The surface in question belongs to a six-bladed beta-propeller from Winogradskyella sp., of which this sequence may be just one domain. It combines β-strands bearing aliphatic and aromatic side chains with loops of more mixed chemistry, and the binder is a helical miniprotein of 89 residues.

Target sequence: MKIKSKTIDLDYGQYTQPKIFYLNDKIYVAVTDLQTNKVYLFDSQTKPIPNFPVYGNSGIDLKTAKQKTHLEFVVKGDRNSVILYNIN

Starting binder: SNLPENGRYNFILAQLIAIALLLAEGDKKDLKKEVDKLKKKYKDMPKIQKFLDELDELSKGGEFTEEDKAKLYEIAQKYAEEGEEEENN

Structure prediction before any mutation:
Amino acid sequence: MKIKSKTIDLDYGQYTQPKIFYLNDKIYVAVTDLQTNKVYLFDSQTKPIPNFPVYGNSGIDLKTAKQKTHLEFVVKGDRNSVILYNIN
Amino acid sequence: SNLPENGRYNFILAQLIAIALLLAEGDKKDLKKEVDKLKKKYKDMPKIQKFLDELDELSKGGEFTEEDKAKLYEIAQKYAEEGEEEENN
């Protein structure tokens, strides 16, 4: 049964602020849904980025990997852990 | 008119920023056509309309210059930062 039905807003999720990254002459935009713990990443190319969304509990910090062969990012996981994702 | 919410607004804004930056590699006519479509699709979201209005103004003219691309990035960053700082929970 509905207990509080009077606060129906347009937006149901809690997404982090969009964060814009300029890496390797491409632009990426990231947002994390904090209600479902899903990280979304969009790029400025027409190709979809495979395997998104992925699990994460915070906004991300996207960067090129040390060996510059791919991108990577870190995001908060359970119990203040840190998850490292690699994007090839 | 309304207060920004961090729900679907931020998700939609992220998508629109990516699309606009993609279209900045082509002709302004392509951005203009997409902005017109998006204004109809998101007519009930005033903050999205304001973002699209700024893109519409930028889409006037012929080709994107480097100055136009910098302005587009500035607009995108402005609205991304206004997307709200909800850290509740």

All structures and outcomes here are computational predictions, and none has been tested by experiment. Each variant is made from, and compared with, the best design up to that point, which I call the working design. The starting binder has no reliably placed position on the target.

## Variant 1: position 38

L38Y, in helix 2, leaves predicted binding about the same. Neither version docks convincingly, so there are no contacts to interpret, and the leucine stays.

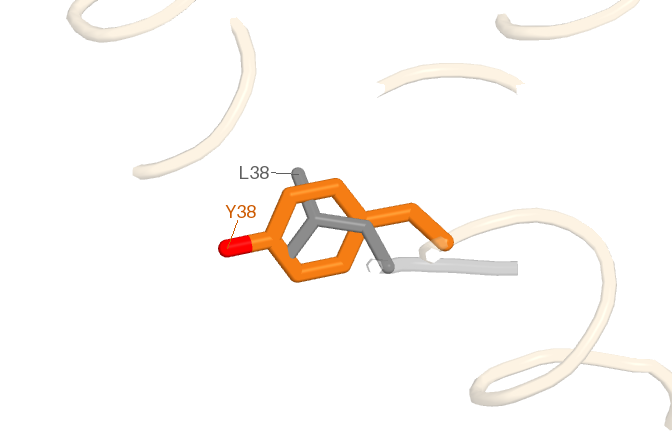
L38Y, with no target residue near enough to draw; close-ups show old side chains in gray, new ones in orange and target residues in blue. Throughout, dashed lines are the polar contacts of just the one model drawn; the text goes by what most predictions agree on, which may be fewer bonds.

## Variant 2: position 81

E81Q is predicted to be harmless but no help. It removes a negative charge from helix 4 without settling the binder's placement, and is not kept.

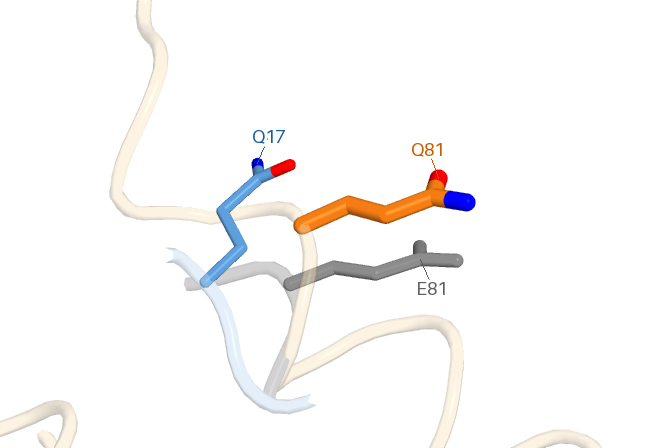
E81Q beside target Q17.

## Variant 3: position 5

With E5H, predicted binding hardly changes. An imidazole in the binder's N-terminal loop leaves docking as uncertain as the carboxylate does, and E5 remains.

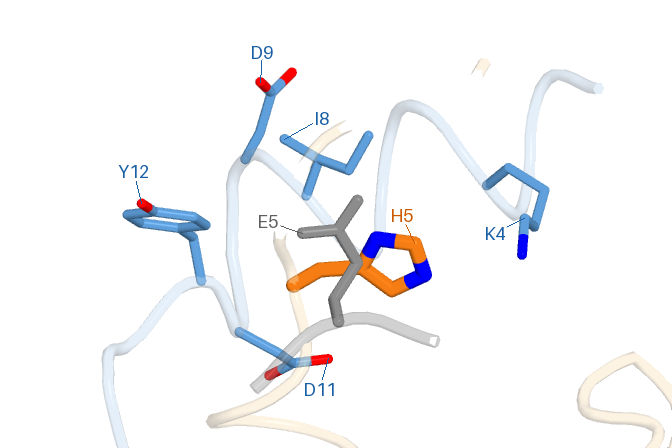
E5H with target K4, I8, D9, D11 and Y12.

## Variant 4: positions 9, 14 and 83

Y9K/A14G/G83A is a predicted loss and is discarded. Glycine might destabilize helix 1, but with three substitutions and no trustworthy complex, the cause cannot be assigned.

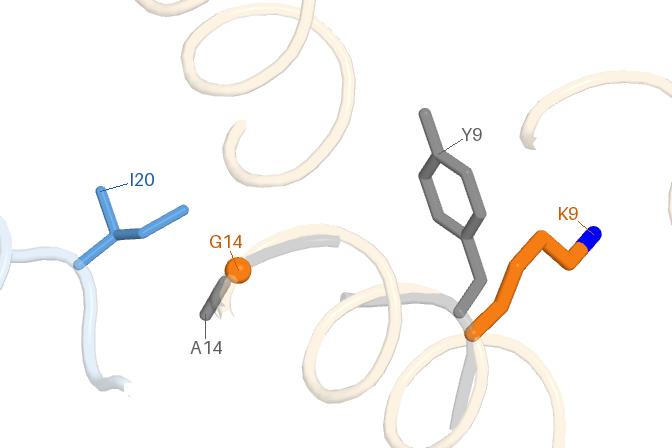
A14G and Y9K near target I20, with the old binder overlaid on the new pose.

## Variant 5: positions 5, 8 and 88

E5I/R8K/N88S makes no real difference to predicted binding. These changes near the two ends of the binder leave it without a defined site, and none is retained.

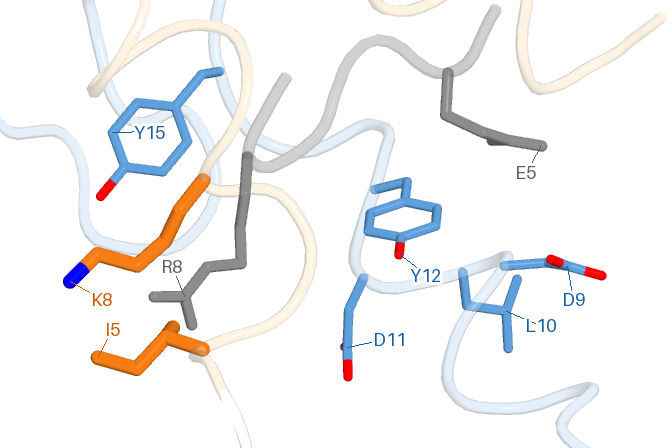
R8K and E5I with target D9, L10, D11, Y12 and Y15.

## Variant 6: positions 9, 11 and 85

Y9R/F11Y/E85T is neutral in the prediction. Helix 1 acquires a charge and helix 4 loses one, but docking stays unresolved and the working design stands.

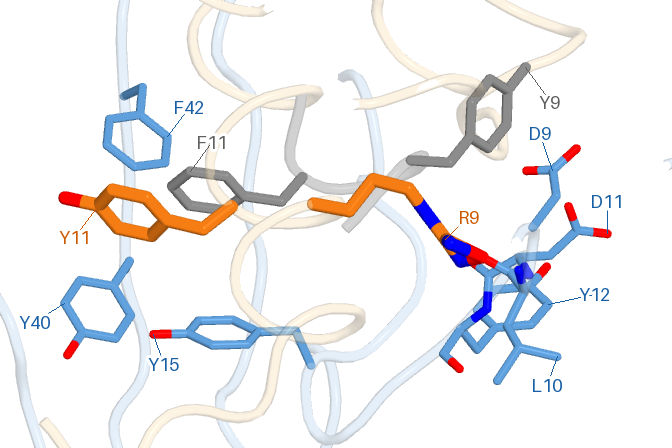
F11Y and Y9R with target residues 9 to 12, Y15, Y40 and F42.

## Variant 7: position 5

E5R is predicted to be harmless, with no benefit, and is set aside. Reversing this loop's charge at position 5 does not anchor the binder.

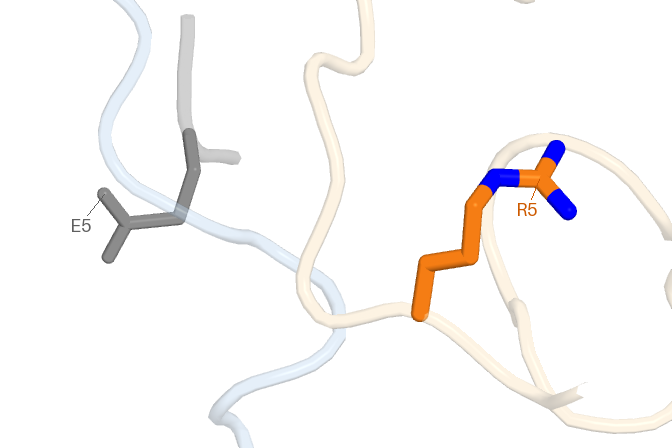
E5R, with the old binder overlaid on the new pose and no target residue near enough to draw.

## Variant 8: position 11

F11H weakens predicted binding and is dropped. Histidine is more polar than phenylalanine or the tyrosine tried earlier, so this helix 1 position may prefer a greasier side chain, though no dependable contacts back that up.

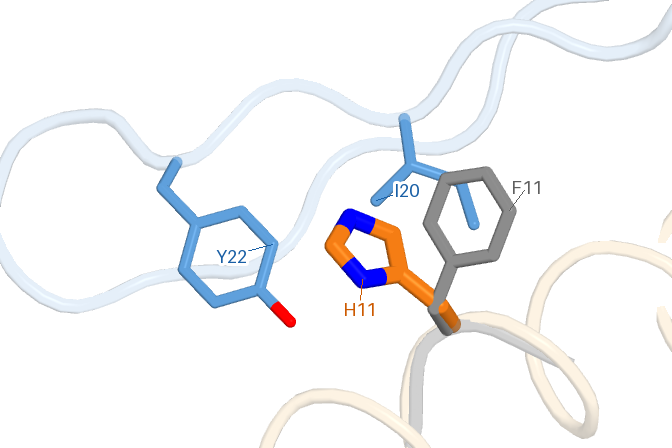
F11H near target I20 and Y22, with the old binder overlaid on the new pose.

## Variant 9: positions 19, 21 and 22

I19E/L21F/L22F brings a large predicted gain and becomes the working design. For the first time the binder docks with confidence, using helix 1. Its F21 rests against target I27 on a strand, while F22 meets target S44 and E19 meets target T46 in a loop.

The rings offer broader surfaces than the leucines did, and the glutamate replaces a hydrophobic side chain beside a polar loop. Either could favor one orientation, but the three arrive together and share the credit.

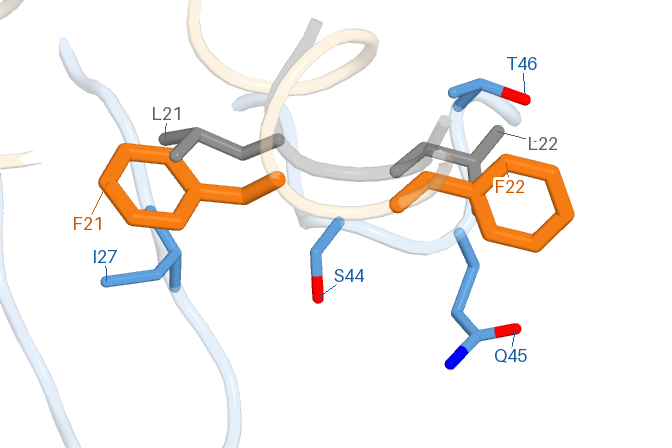
L22F and L21F with target I27, S44, Q45 and T46.

## Variant 10: positions 19 and 21

E19I/F21L makes predicted binding much weaker. The restored I19 still reaches target T46 and L21 still reaches target I27, but the binder sits differently. Evidently F22 alone cannot sustain the earlier gain, and touching the same partners does not guarantee the same fit. E19 and F21 both stay, since at least one of them matters.

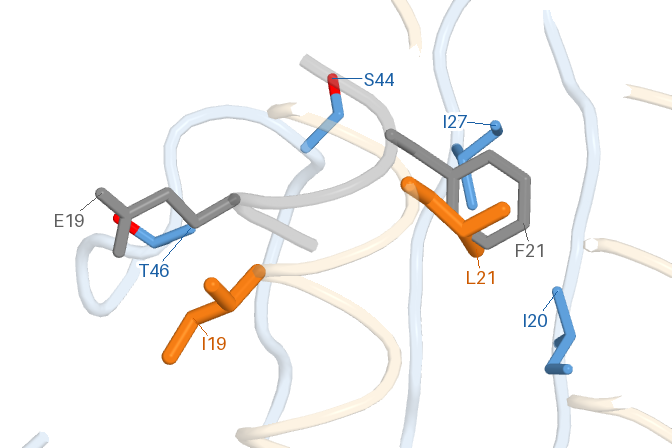
F21L and E19I with target I20, I27, S44 and T46.

## Variant 11: positions 11 and 25

F11M/E25Q is predicted to be helpful, and both substitutions are carried forward. Binder F11 lay among target Y15, Y40 and F42; as the binder readjusts, M11 keeps those partners and adds target V31. A flexible, nonpolar methionine may fit this aromatic cluster better than a rigid ring.

Farther along helix 1, E25 had no lasting partner, whereas Q25 hydrogen-bonds to the backbone of target S44. An amide can donate a hydrogen bond, which a carboxylate cannot. Either change could account for the gain.

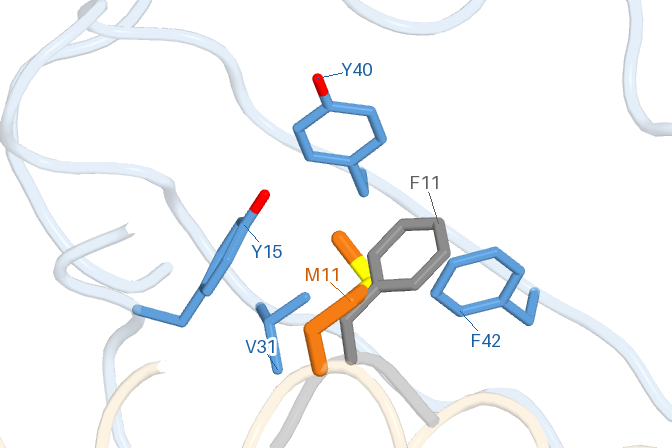
F11M among target Y15, V31, Y40 and F42.

## Variant 12: position 80

A80Q produces a large predicted loss. In helix 4, A80 sits against target P18. The glutamine keeps that contact, extends to target K19 and hydrogen-bonds to the backbone of target I20. However, the binder moves, losing the contact of its L13 with target P18 and the bond from its E81 backbone to target Q17. The longer side chain probably disrupts a close approach, so alanine stays.

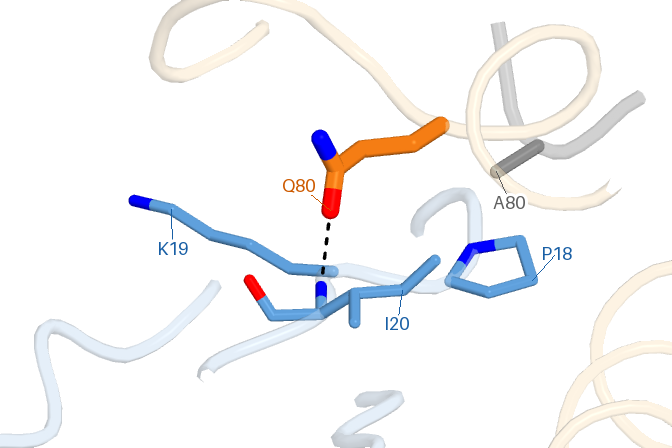
A80Q with target P18, K19 and I20.

## Variant 13: positions 38 and 86

L38Y/E86K leaves predicted binding essentially level and is not adopted. Neither position engages the target consistently, before or after. A hydrogen bond appears between the binder's A80 backbone and target Q17, with no evident benefit.

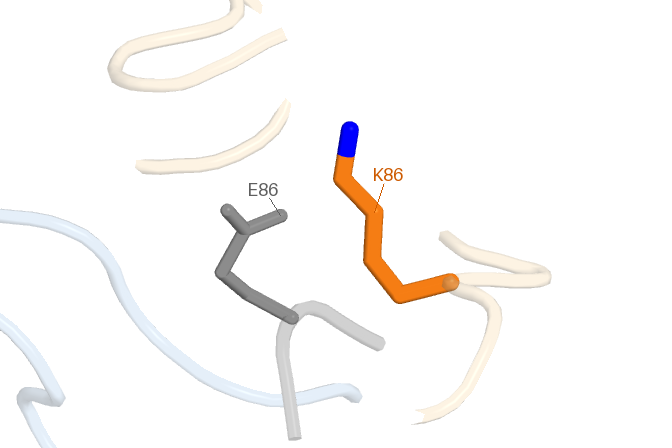
E86K, with the old binder overlaid on the new pose and no target residue near enough to draw.

## Variant 14: positions 3, 14 and 85

L3I/A14M/E85K is predicted to be very harmful, and is rejected. The binder no longer docks reliably. Its L3 and E85 only grazed target Q14 and Q17, respectively, but A14 was enclosed by target P18, V29, V31 and F42. Crowding by methionine in that small space is the likeliest explanation, although A14M is not tested alone.

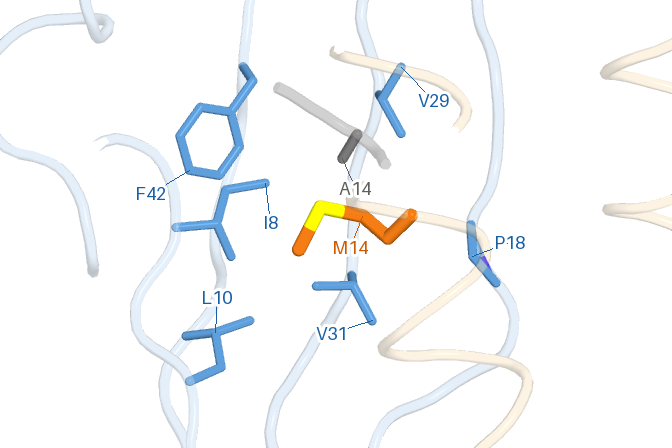
A14M with target I8, L10, P18, V29, V31 and F42.

## Variant 15: positions 38, 41 and 82

With L38Y/K41F/E82L, predicted binding is stronger, and all three enter the working design. In helix 2, F41 contacts target K2, where the lysine had no regular partner. Replacing a positive charge with a ring near a target lysine could be favorable. Y38 and L82, like their predecessors, make no persistent contact.

The binder also resettles: its E87 now lies against target T16 and hydrogen-bonds to the backbone of Q17, while the link from binder L13 to target P18 and the one from binder E81 to target Q17 disappear. L38Y was neutral twice before, which points toward K41F or E82L without separating them.

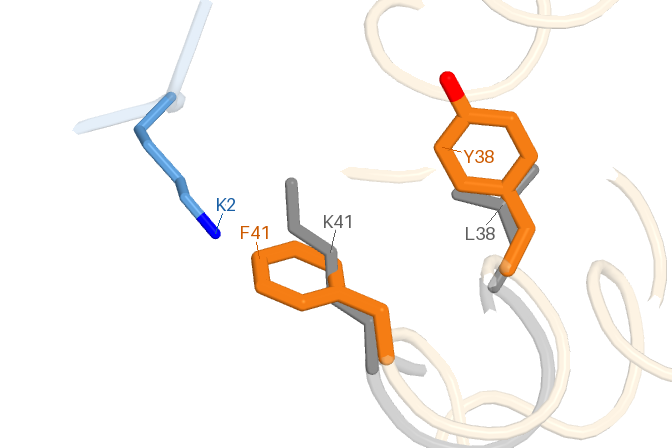
K41F and L38Y with target K2.

## Variant 16: position 80

A80F leaves predicted binding far weaker and is not kept. The ring touches target P18 and I20, and in the altered pose binder E81 contacts target K19 and forms main-chain hydrogen bonds with P18 and I20. In exchange, binder A14 loses target V29, and binder E87 loses target T16 and Q17.

Both a polar and an aromatic replacement have now added local contacts at the expense of others. I infer that size is the problem at position 80.

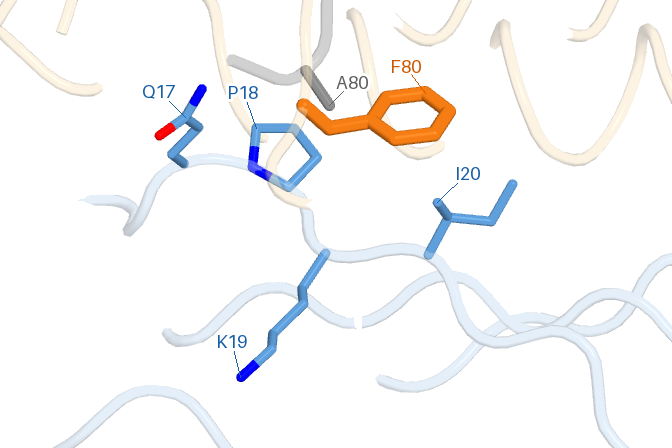
A80F with target Q17, P18, K19 and I20.

## Variant 17: position 42

Y42L gives a predicted gain and joins the working design. The tyrosine in helix 2 had no stable target contact, and the leucine only brushes target L10. More happens nearby: binder R8 gains a hydrogen bond to target Y12, binder I12 meets target L10, and binder Q15 meets target I8. The benefit belongs to this one substitution but looks indirect, with the smaller side chain perhaps letting the target's loop settle against the binder.

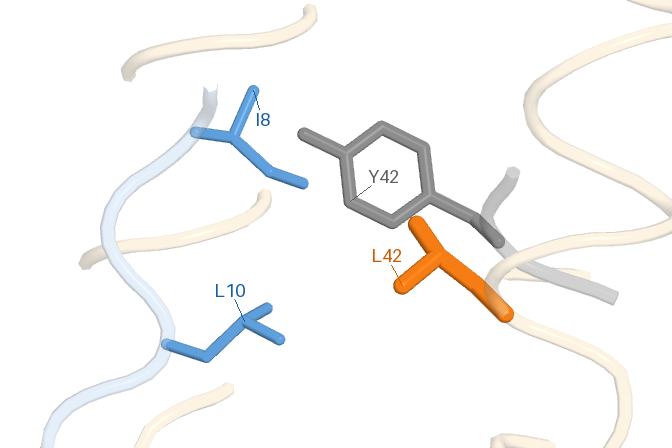
Y42L with target I8 and L10.

## Variant 18: positions 8, 22 and 42

R8T/F22L/L42Y amounts to a large predicted loss, and the working design is retained. Binder R8 lay along target L10 and Y12, hydrogen-bonding to Y12 and to the L10 backbone. The short threonine makes neither bond and instead touches target D11 and Y15. L22 keeps the phenylalanine's partners, target S44, Q45 and T46, while Y42 gives up the light contact with target L10.

As the binder moves, its G7 loses a main-chain bond to target G13, and its I12 and Q15 lose target L10 and I8. Undoing Y42L probably contributes, and so may removing the arginine.

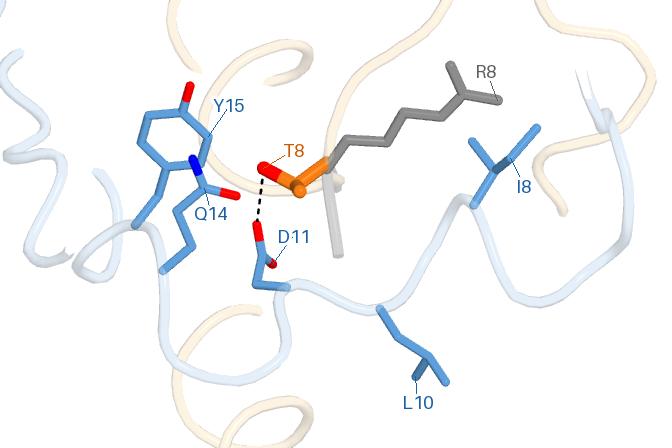
R8T with target I8, L10, D11, Q14 and Y15, the old binder overlaid on the new pose.

## Variant 19: positions 8, 19 and 87

R8D/E19R/E87S is predicted to be strongly harmful and is discarded. Binder D8 touches target Y15 but loses the arginine's hold on L10 and Y12. E19, by now only skimming target K6, becomes an arginine with no consistent partner, and S87 loses the glutamate's contacts with target T16 and Q17.

The repositioned binder gains bonds from its A80 and E81 backbones to target Q17, but its G7, I12 and Q15 lose the same contacts as in the previous variant, even with L42 present. That shared pattern suggests R8 organizes this edge of the interface, though neither variant isolates it.

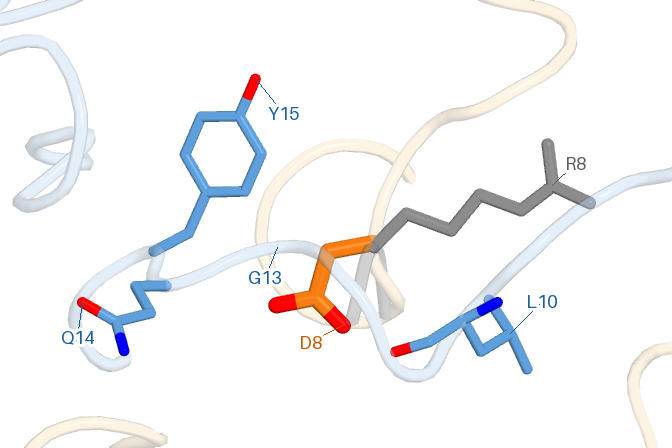
R8D with target L10, G13, Q14 and Y15, the old binder overlaid on the new pose.

## The final design

The best design is variant 17, which carries F11M/I19E/L21F/L22F/E25Q/L38Y/K41F/Y42L/E82L. Its predicted binding is far stronger than that of the start, and its interface is modelled with confidence.

Final binder: SNLPENGRYNMILAQLIAEAFFLAQGDKKDLKKEVDKYKKFLKDMPKIQKFLDELDELSKGGEFTEEDKAKLYEIAQKYAELGEEEENN

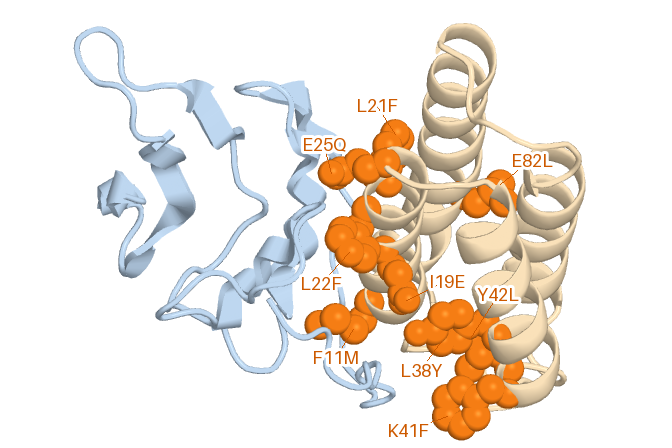
The final complex, with the target in pale blue, the binder in pale orange and side chains that differ from the start as orange spheres.

## What this target wants

The predictions favor a helix with a largely nonpolar face laid across the target's strands. Binder M11 fits among target Y15, V31, Y40 and F42, and the small A14 and A18 allow a close approach to target F42. Binder I17, F21 and, from helix 4, Y73 cover the patch formed by target I20, I27 and V29. At the end of helix 1, an aromatic F22 lies over target S44 to T46 and an amide at 25 bonds to the S44 backbone. E19 is worth keeping with F21, although its direct role is unclear.

Along the target loop from I8 to P18, the models favor hydrogen bonding, much of it to backbone. It comes from the binder's main chain at P4 and G7, a long arginine at 8, amides at N10 and Q15, and a glutamate at 87. Hydrophobic residues complete this edge, with binder Y38 against target I8, and I12 and F41 against target L10. Leucine is preferred to tyrosine at binder position 42.

The clearest thing to avoid is bulk at binder position 80, facing target P18, and probably at 14 as well. Short replacements for R8 are also suspect. Extra contacts at one residue bring no predicted benefit here when they displace the rest of the interface.